The starting design is a 116-residue nanobody (VHH) set against a largely helical surface of its target, the Na+-translocating membrane potential-generating system MpsC domain-containing protein from Pleurocapsales.

Target sequence: MAQNLPTSGQLERNLSQSIQKLYRQELEHSPSKVTCQLFGNQLAIVIEDALTAVEKTLANTEEDSKTVKQLNGAINEAIESKLKTLIEEILAVDVHDILFDSTLKTNRTGAIVTLAQPPQVRNPESIPKNKNGKSNK

Starting binder: EVQLVESGGGLVQAGGSLRLSCAASGSIVRISDVGWYRQAPGKQRVVVASILGGGLIFYSNSVKGRFTISRDNAKNTVYLQMNSLKPEDTAVYYCWLLQRGGTLYWGQGTQVTVSS

Numbering is sequential along each chain, not an antibody scheme. All structures and binding effects here come from computation, not measurement.

The binder's CDR2 lays L52, L56 and F58 across a hydrophobic patch that includes target L27, L71, I75 and A78. CDR3 covers target A53, V54, T57 and L58, and its R100 forms a salt bridge with target E28. The framework meets target T67, Q70 and E77. Each step mutates the template, the best design so far.

Step 1 is L98→F in CDR3, where the leucine rests on target A53 and V54. With L98→F on the binder, predicted binding is up, and this becomes the template. F98 keeps both contacts and adds target T57. The larger ring probably covers more of this helix, though binder G102 loses its hydrogen bond there.

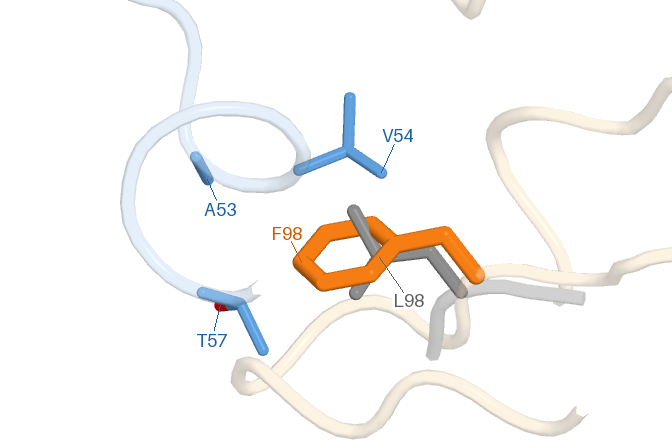
L98→F beside target A53, V54 and T57, with the old side chain gray, the new one orange and target residues blue. In every panel, a dashed line is a polar contact in that particular model; some don't hold up in repeat predictions, and the text doesn't count them.

Step 2 is G54→R in CDR2, where the glycine grazes target Q25 through E28. The mutation is computed to be unfavorable for binding. R54 makes a salt bridge with target E28, while binder Y37 loses a hydrogen bond to target T67. The charge pair may not repay the cost of replacing a small, flexible glycine.

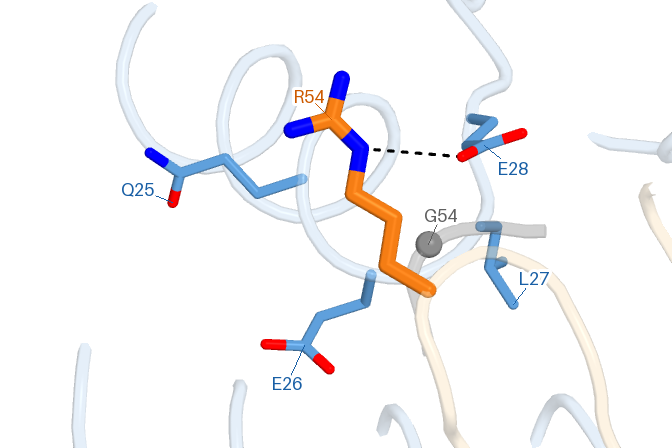
G54→R beside target Q25, E26, L27 and E28.

Step 3 is G54→M, at the same lightly touching glycine. Note: this is expected to weaken the complex greatly. M54 meets target E28 and makes a backbone hydrogen bond with E26, but binder L52 and L56 lose target L27 and K82, respectively. Both replacements suggest that a long side chain fits poorly here.

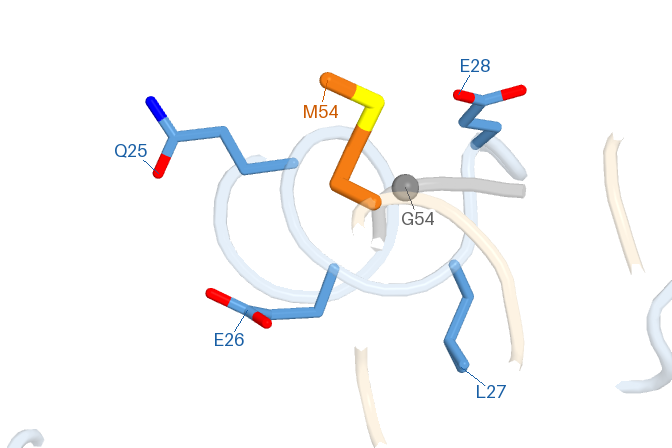
G54→M beside target Q25, E26, L27 and E28.

Step 4 is L56→F, at a CDR2 leucine lying against target E26, L27, A78 and K82. The binder carrying it is predicted to underperform the template. F56 touches the same residues, and binder V46 loses target Q70; the contacts offer no clear explanation.

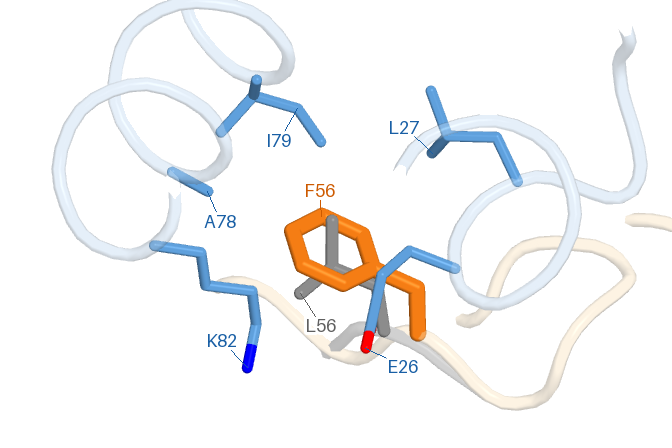
L56→F beside target E26, L27, A78, I79 and K82.

Step 5 is L56→I, replacing that leucine with its isomer. Modelled binding is far down against the template. I56 keeps only target A78, probably because branching next to the backbone costs it leucine's reach.

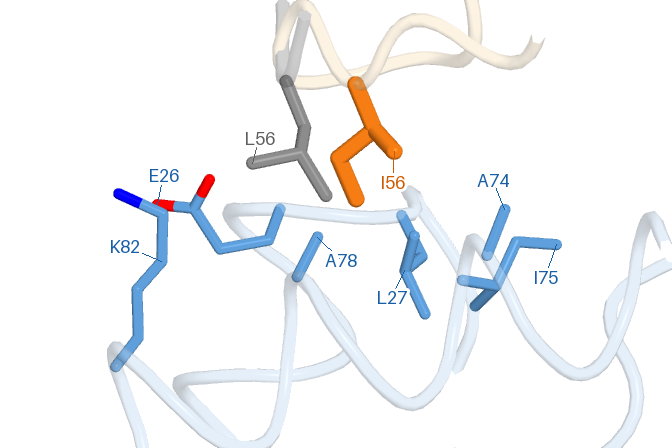
L56→I beside target E26, L27, A74, I75, A78 and K82.

Step 6 is W96→L in CDR3, where the tryptophan touches target V54. The mutation is predicted to be favorable and joins F98 in the template. L96 contacts target L58 instead, binder V47 regains target L71, and the backbone of binder R45 hydrogen-bonds to target T67. Removing bulk may let the framework settle closer.

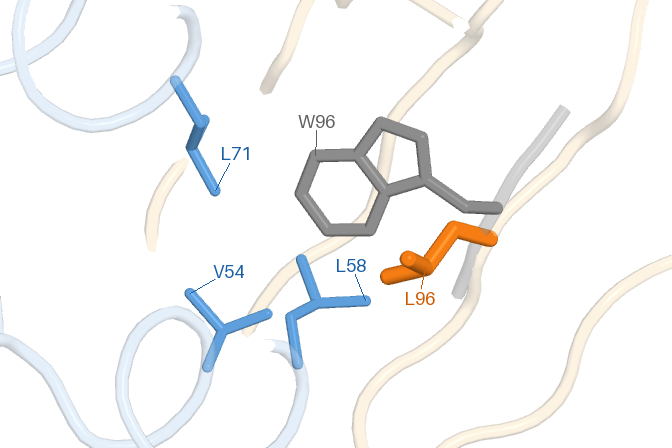
W96→L beside target V54, L58 and L71.

Step 7 is G102→L, at a CDR3 glycine that brushes target T57. It is expected to leave the complex about as strong, and is not kept. L102 finds no lasting partner, so the added hydrophobic surface seems to go unused.

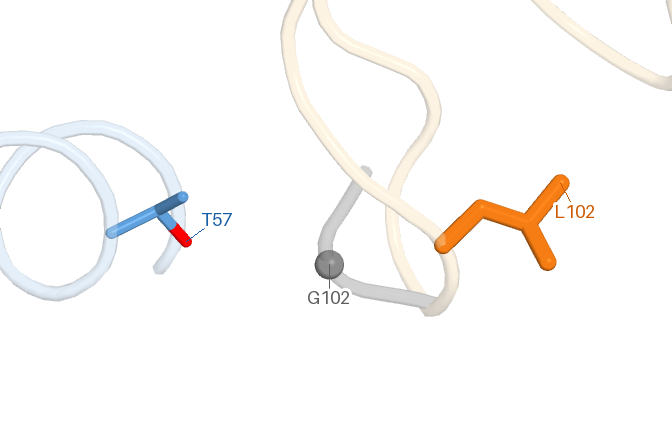
G102→L beside target T57.

Step 8 is D33→Y + G55→L + F98→T + G102→R. In the template, CDR1's D33 touches target V54 near the like-charged E28, and F98 covers target A53, V54 and T57; the glycines skim target E26 and T57, respectively. This binder is predicted to fall far short of the template. Y33 and T98 touch only target V54, L55 has no steady partner, and R102 grazes target A53. Binder R100 also loses its salt bridge. Thinner coverage of the helix may contribute, but no mutation is isolated.

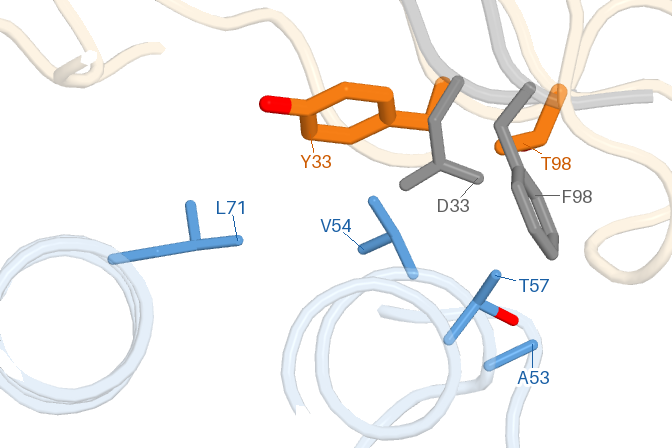
F98→T and D33→Y beside target A53, V54, T57 and L71.

Step 9 is S32→G + G55→L + L56→Y + F98→Y. Binder S32 and G55 lightly touch target E28 and E26, respectively; L56 now rests on target E26 and A78, and F98 on target A53, V54 and T57. Computed binding is sharply down. G32 and L55 make no stable contact, Y56 adds target L27, Y98 loses target T57, and binder F58 leaves target A78. The tyrosine hydroxyls may suit these hydrophobic patches poorly, though the effects cannot be separated.

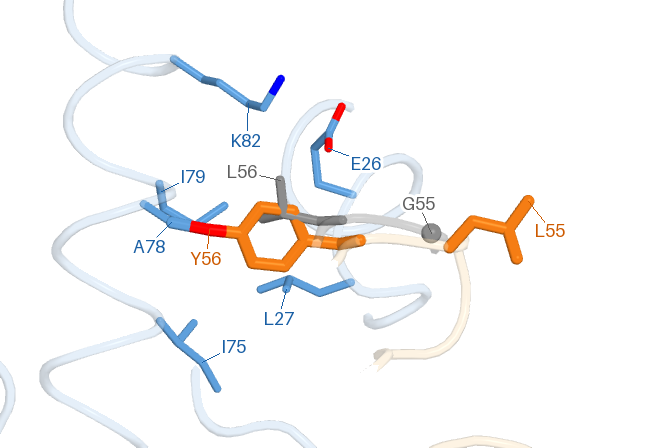
L56→Y and G55→L beside target E26, L27, I75, A78, I79 and K82.

Step 10 is L96→N, at the leucine touching target L58. The mutation is predicted to be roughly neutral, and the template stands. N96 has no steady contact, and binder R100 loses its salt bridge. This suggests that step 6 owed more to removing tryptophan than to leucine's own contact.

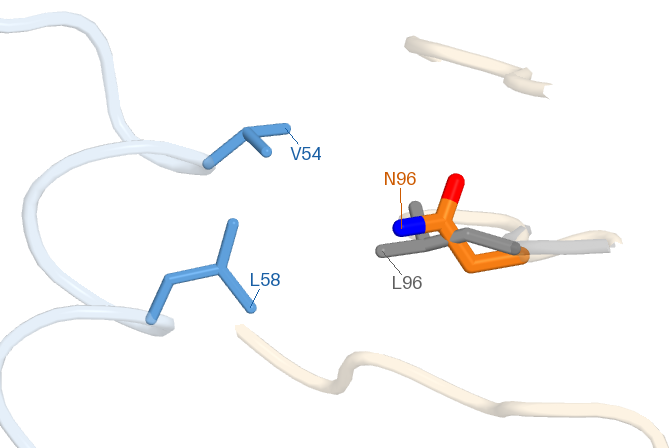
L96→N beside target V54 and L58.

Step 11 is S32→H + L56→V + F98→T + L104→M. The first three positions sit as they did before step 9, and binder L104 lies on target T57 and L58. Note: the set is expected to weaken the complex severely. The variant cannot be placed reliably on the target, so there are no new contacts to interpret.

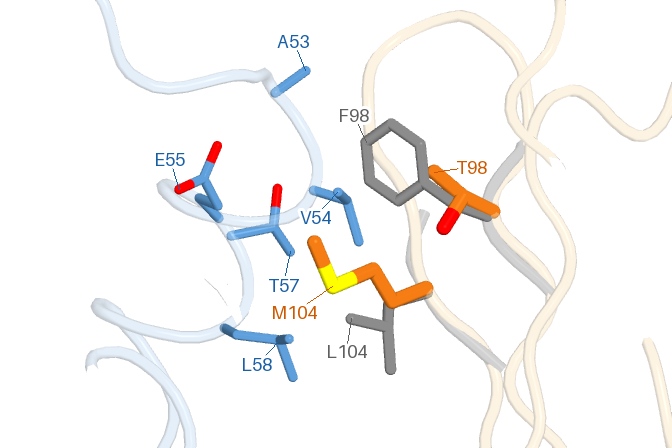
L104→M and F98→T laid onto the template's pose, beside target A53, V54, E55, T57 and L58.

Step 12 is L96→T, again replacing the leucine against target L58. This binder roughly matches the template in predicted binding, and L96 stays. T96 holds no lasting contact; binder S32 gains a hydrogen bond to target E28, while binder W106 loses target L58. Position 96 again seems tolerant of smaller side chains.

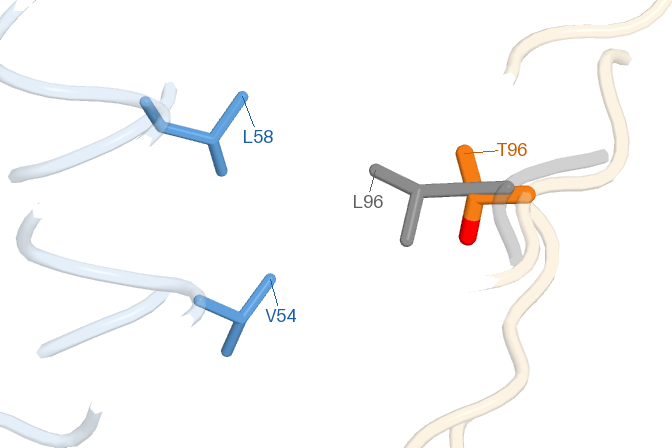
L96→T beside target V54 and L58.

Step 13 is L52→F in CDR2, where the leucine touches only target I75. Predicted binding is up, and F52 enters the template. The ring reaches target L27 and A74 as well as I75, and binder L56 gains target I79. Fuller coverage of the hydrophobic patch probably outweighs losses elsewhere, including binder F58's contact with target I75.

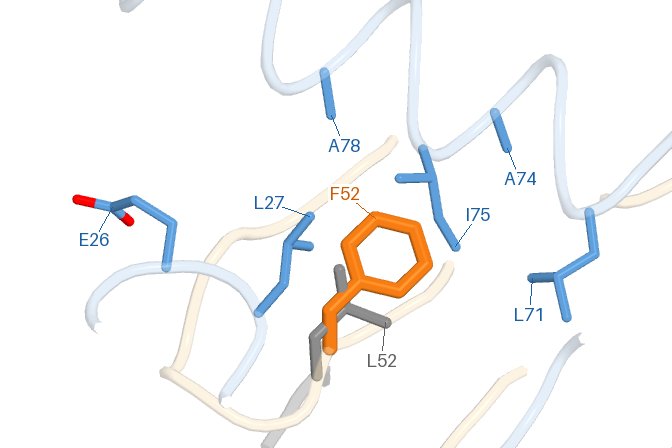
L52→F beside target E26, L27, L71, A74, I75 and A78.

Step 14 is G53→N, at a CDR2 glycine skimming target E26, L27 and E28. The mutation is modelled as unfavorable for binding. N53 rests against target E28 and binder F52 adds target L71, so the contacts do not explain the drop.

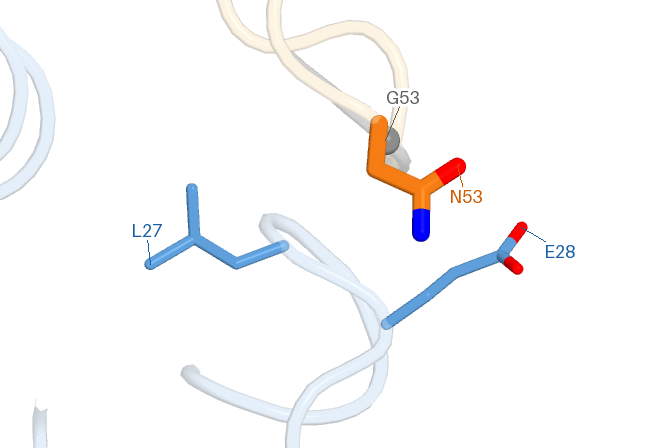
G53→N beside target L27 and E28.

Step 15 is G53→K + G55→A + L56→Y + R100→S. Both glycines lie lightly by target E26, L56 contacts target E26, A78, I79 and K82, and R100 pairs with target E28. The set is expected to weaken the complex greatly. K53 takes over the salt bridge, Y56 hydrogen-bonds to the backbone of target A78 and I79, and A55 and S100 lack steady partners. Binder F52 loses target L27, and binder G54 loses a backbone hydrogen bond with target E26. CDR2 may be seated less well, but no single mutation can be blamed.

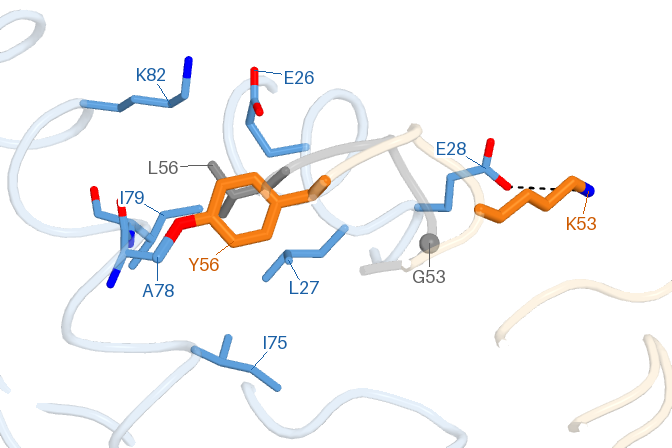
L56→Y and G53→K beside target E26, L27, E28, I75, A78, I79 and K82.

Step 16 is S50→G + G53→S + F98→I + L104→G. Binder S50 has no steady contact, G53 skims target E26 through E28, F98 covers target A53, V54 and T57, and L104 lies on target T57 and L58. This binder is predicted to outperform the template, and all four mutations carry forward. S53 meets target E28, I98 keeps the ring's partners, and neither new glycine holds a contact. In the framework, Y37 gains target L58, Q44 gains target D64, and R45 recovers its hydrogen bond to target T67. A slimmer CDR3 may let the framework approach, though credit belongs to the set.

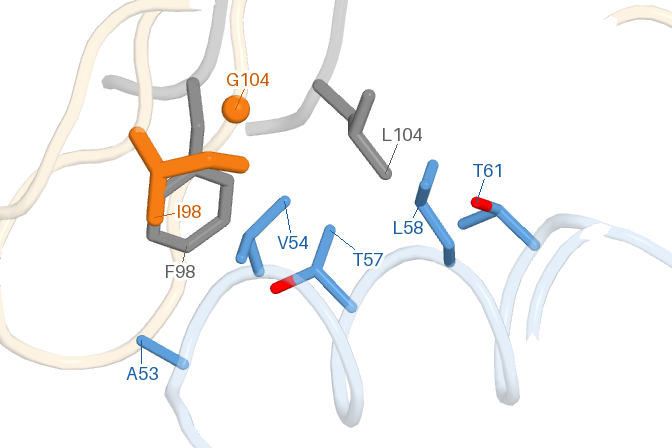
F98→I and L104→G beside target A53, V54, T57, L58 and T61.

Step 17 is S53→V, at the serine touching target E28. Computed binding is essentially flat, so S53 stays. V53 makes the same contact, suggesting that the hydroxyl matters little.

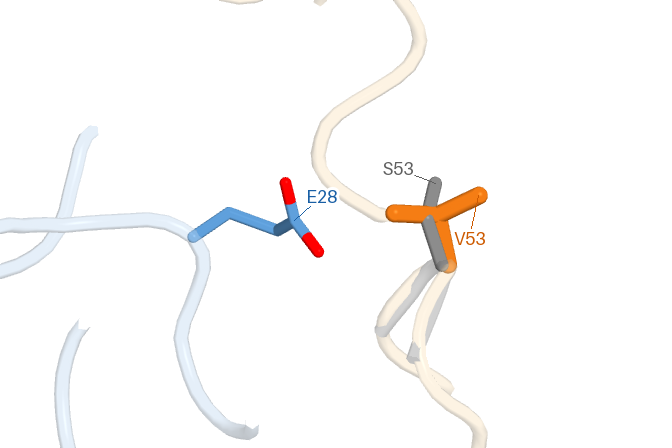
S53→V beside target E28.

The best design is the one from step 16, carrying S50→G + L52→F + G53→S + W96→L + L98→I + L104→G. It is predicted to bind far better than the start, with a confidently modelled interface.

Final binder: EVQLVESGGGLVQAGGSLRLSCAASGSIVRISDVGWYRQAPGKQRVVVAGIFSGGLIFYSNSVKGRFTISRDNAKNTVYLQMNSLKPEDTAVYYCLLIQRGGTGYWGQGTQVTVSS

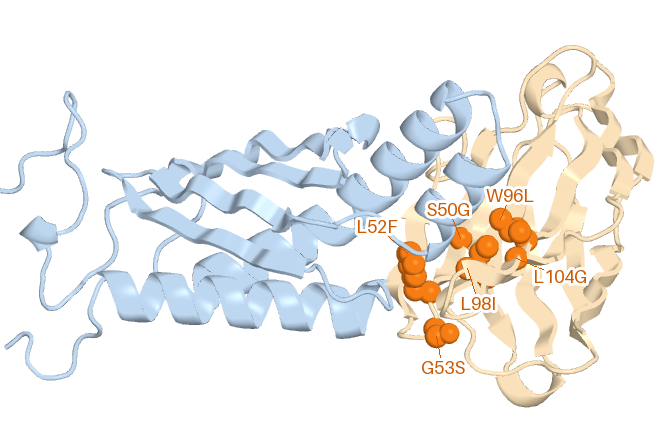
The final complex, with the target pale blue, the binder pale orange and side chains that differ from the start as orange spheres.

Against this target, the predictions favor well-fitted hydrophobic side chains on two patches. In CDR2, an aromatic ring at 52 and leucine at 56, alongside the unvaried F58, cover the surface around target L27, L71, I75 and A78. In CDR3, phenylalanine or isoleucine at 98 spans target A53, V54 and T57, while 96 does better with something smaller than tryptophan. Around these patches, the framework backbone hydrogen-bonds to target T67 and Q70, and binder R100 and K64 pair with target E28 and E77.

The predictions also favor glycine at binder position 54, and accept serine or valine at 53. They disfavor long side chains at 54, asparagine at 53, and phenylalanine or isoleucine at 56. Threonine and tyrosine at 98 are suspect, though tried only in combinations. A new salt bridge to target E28 is not enough by itself to improve predicted binding.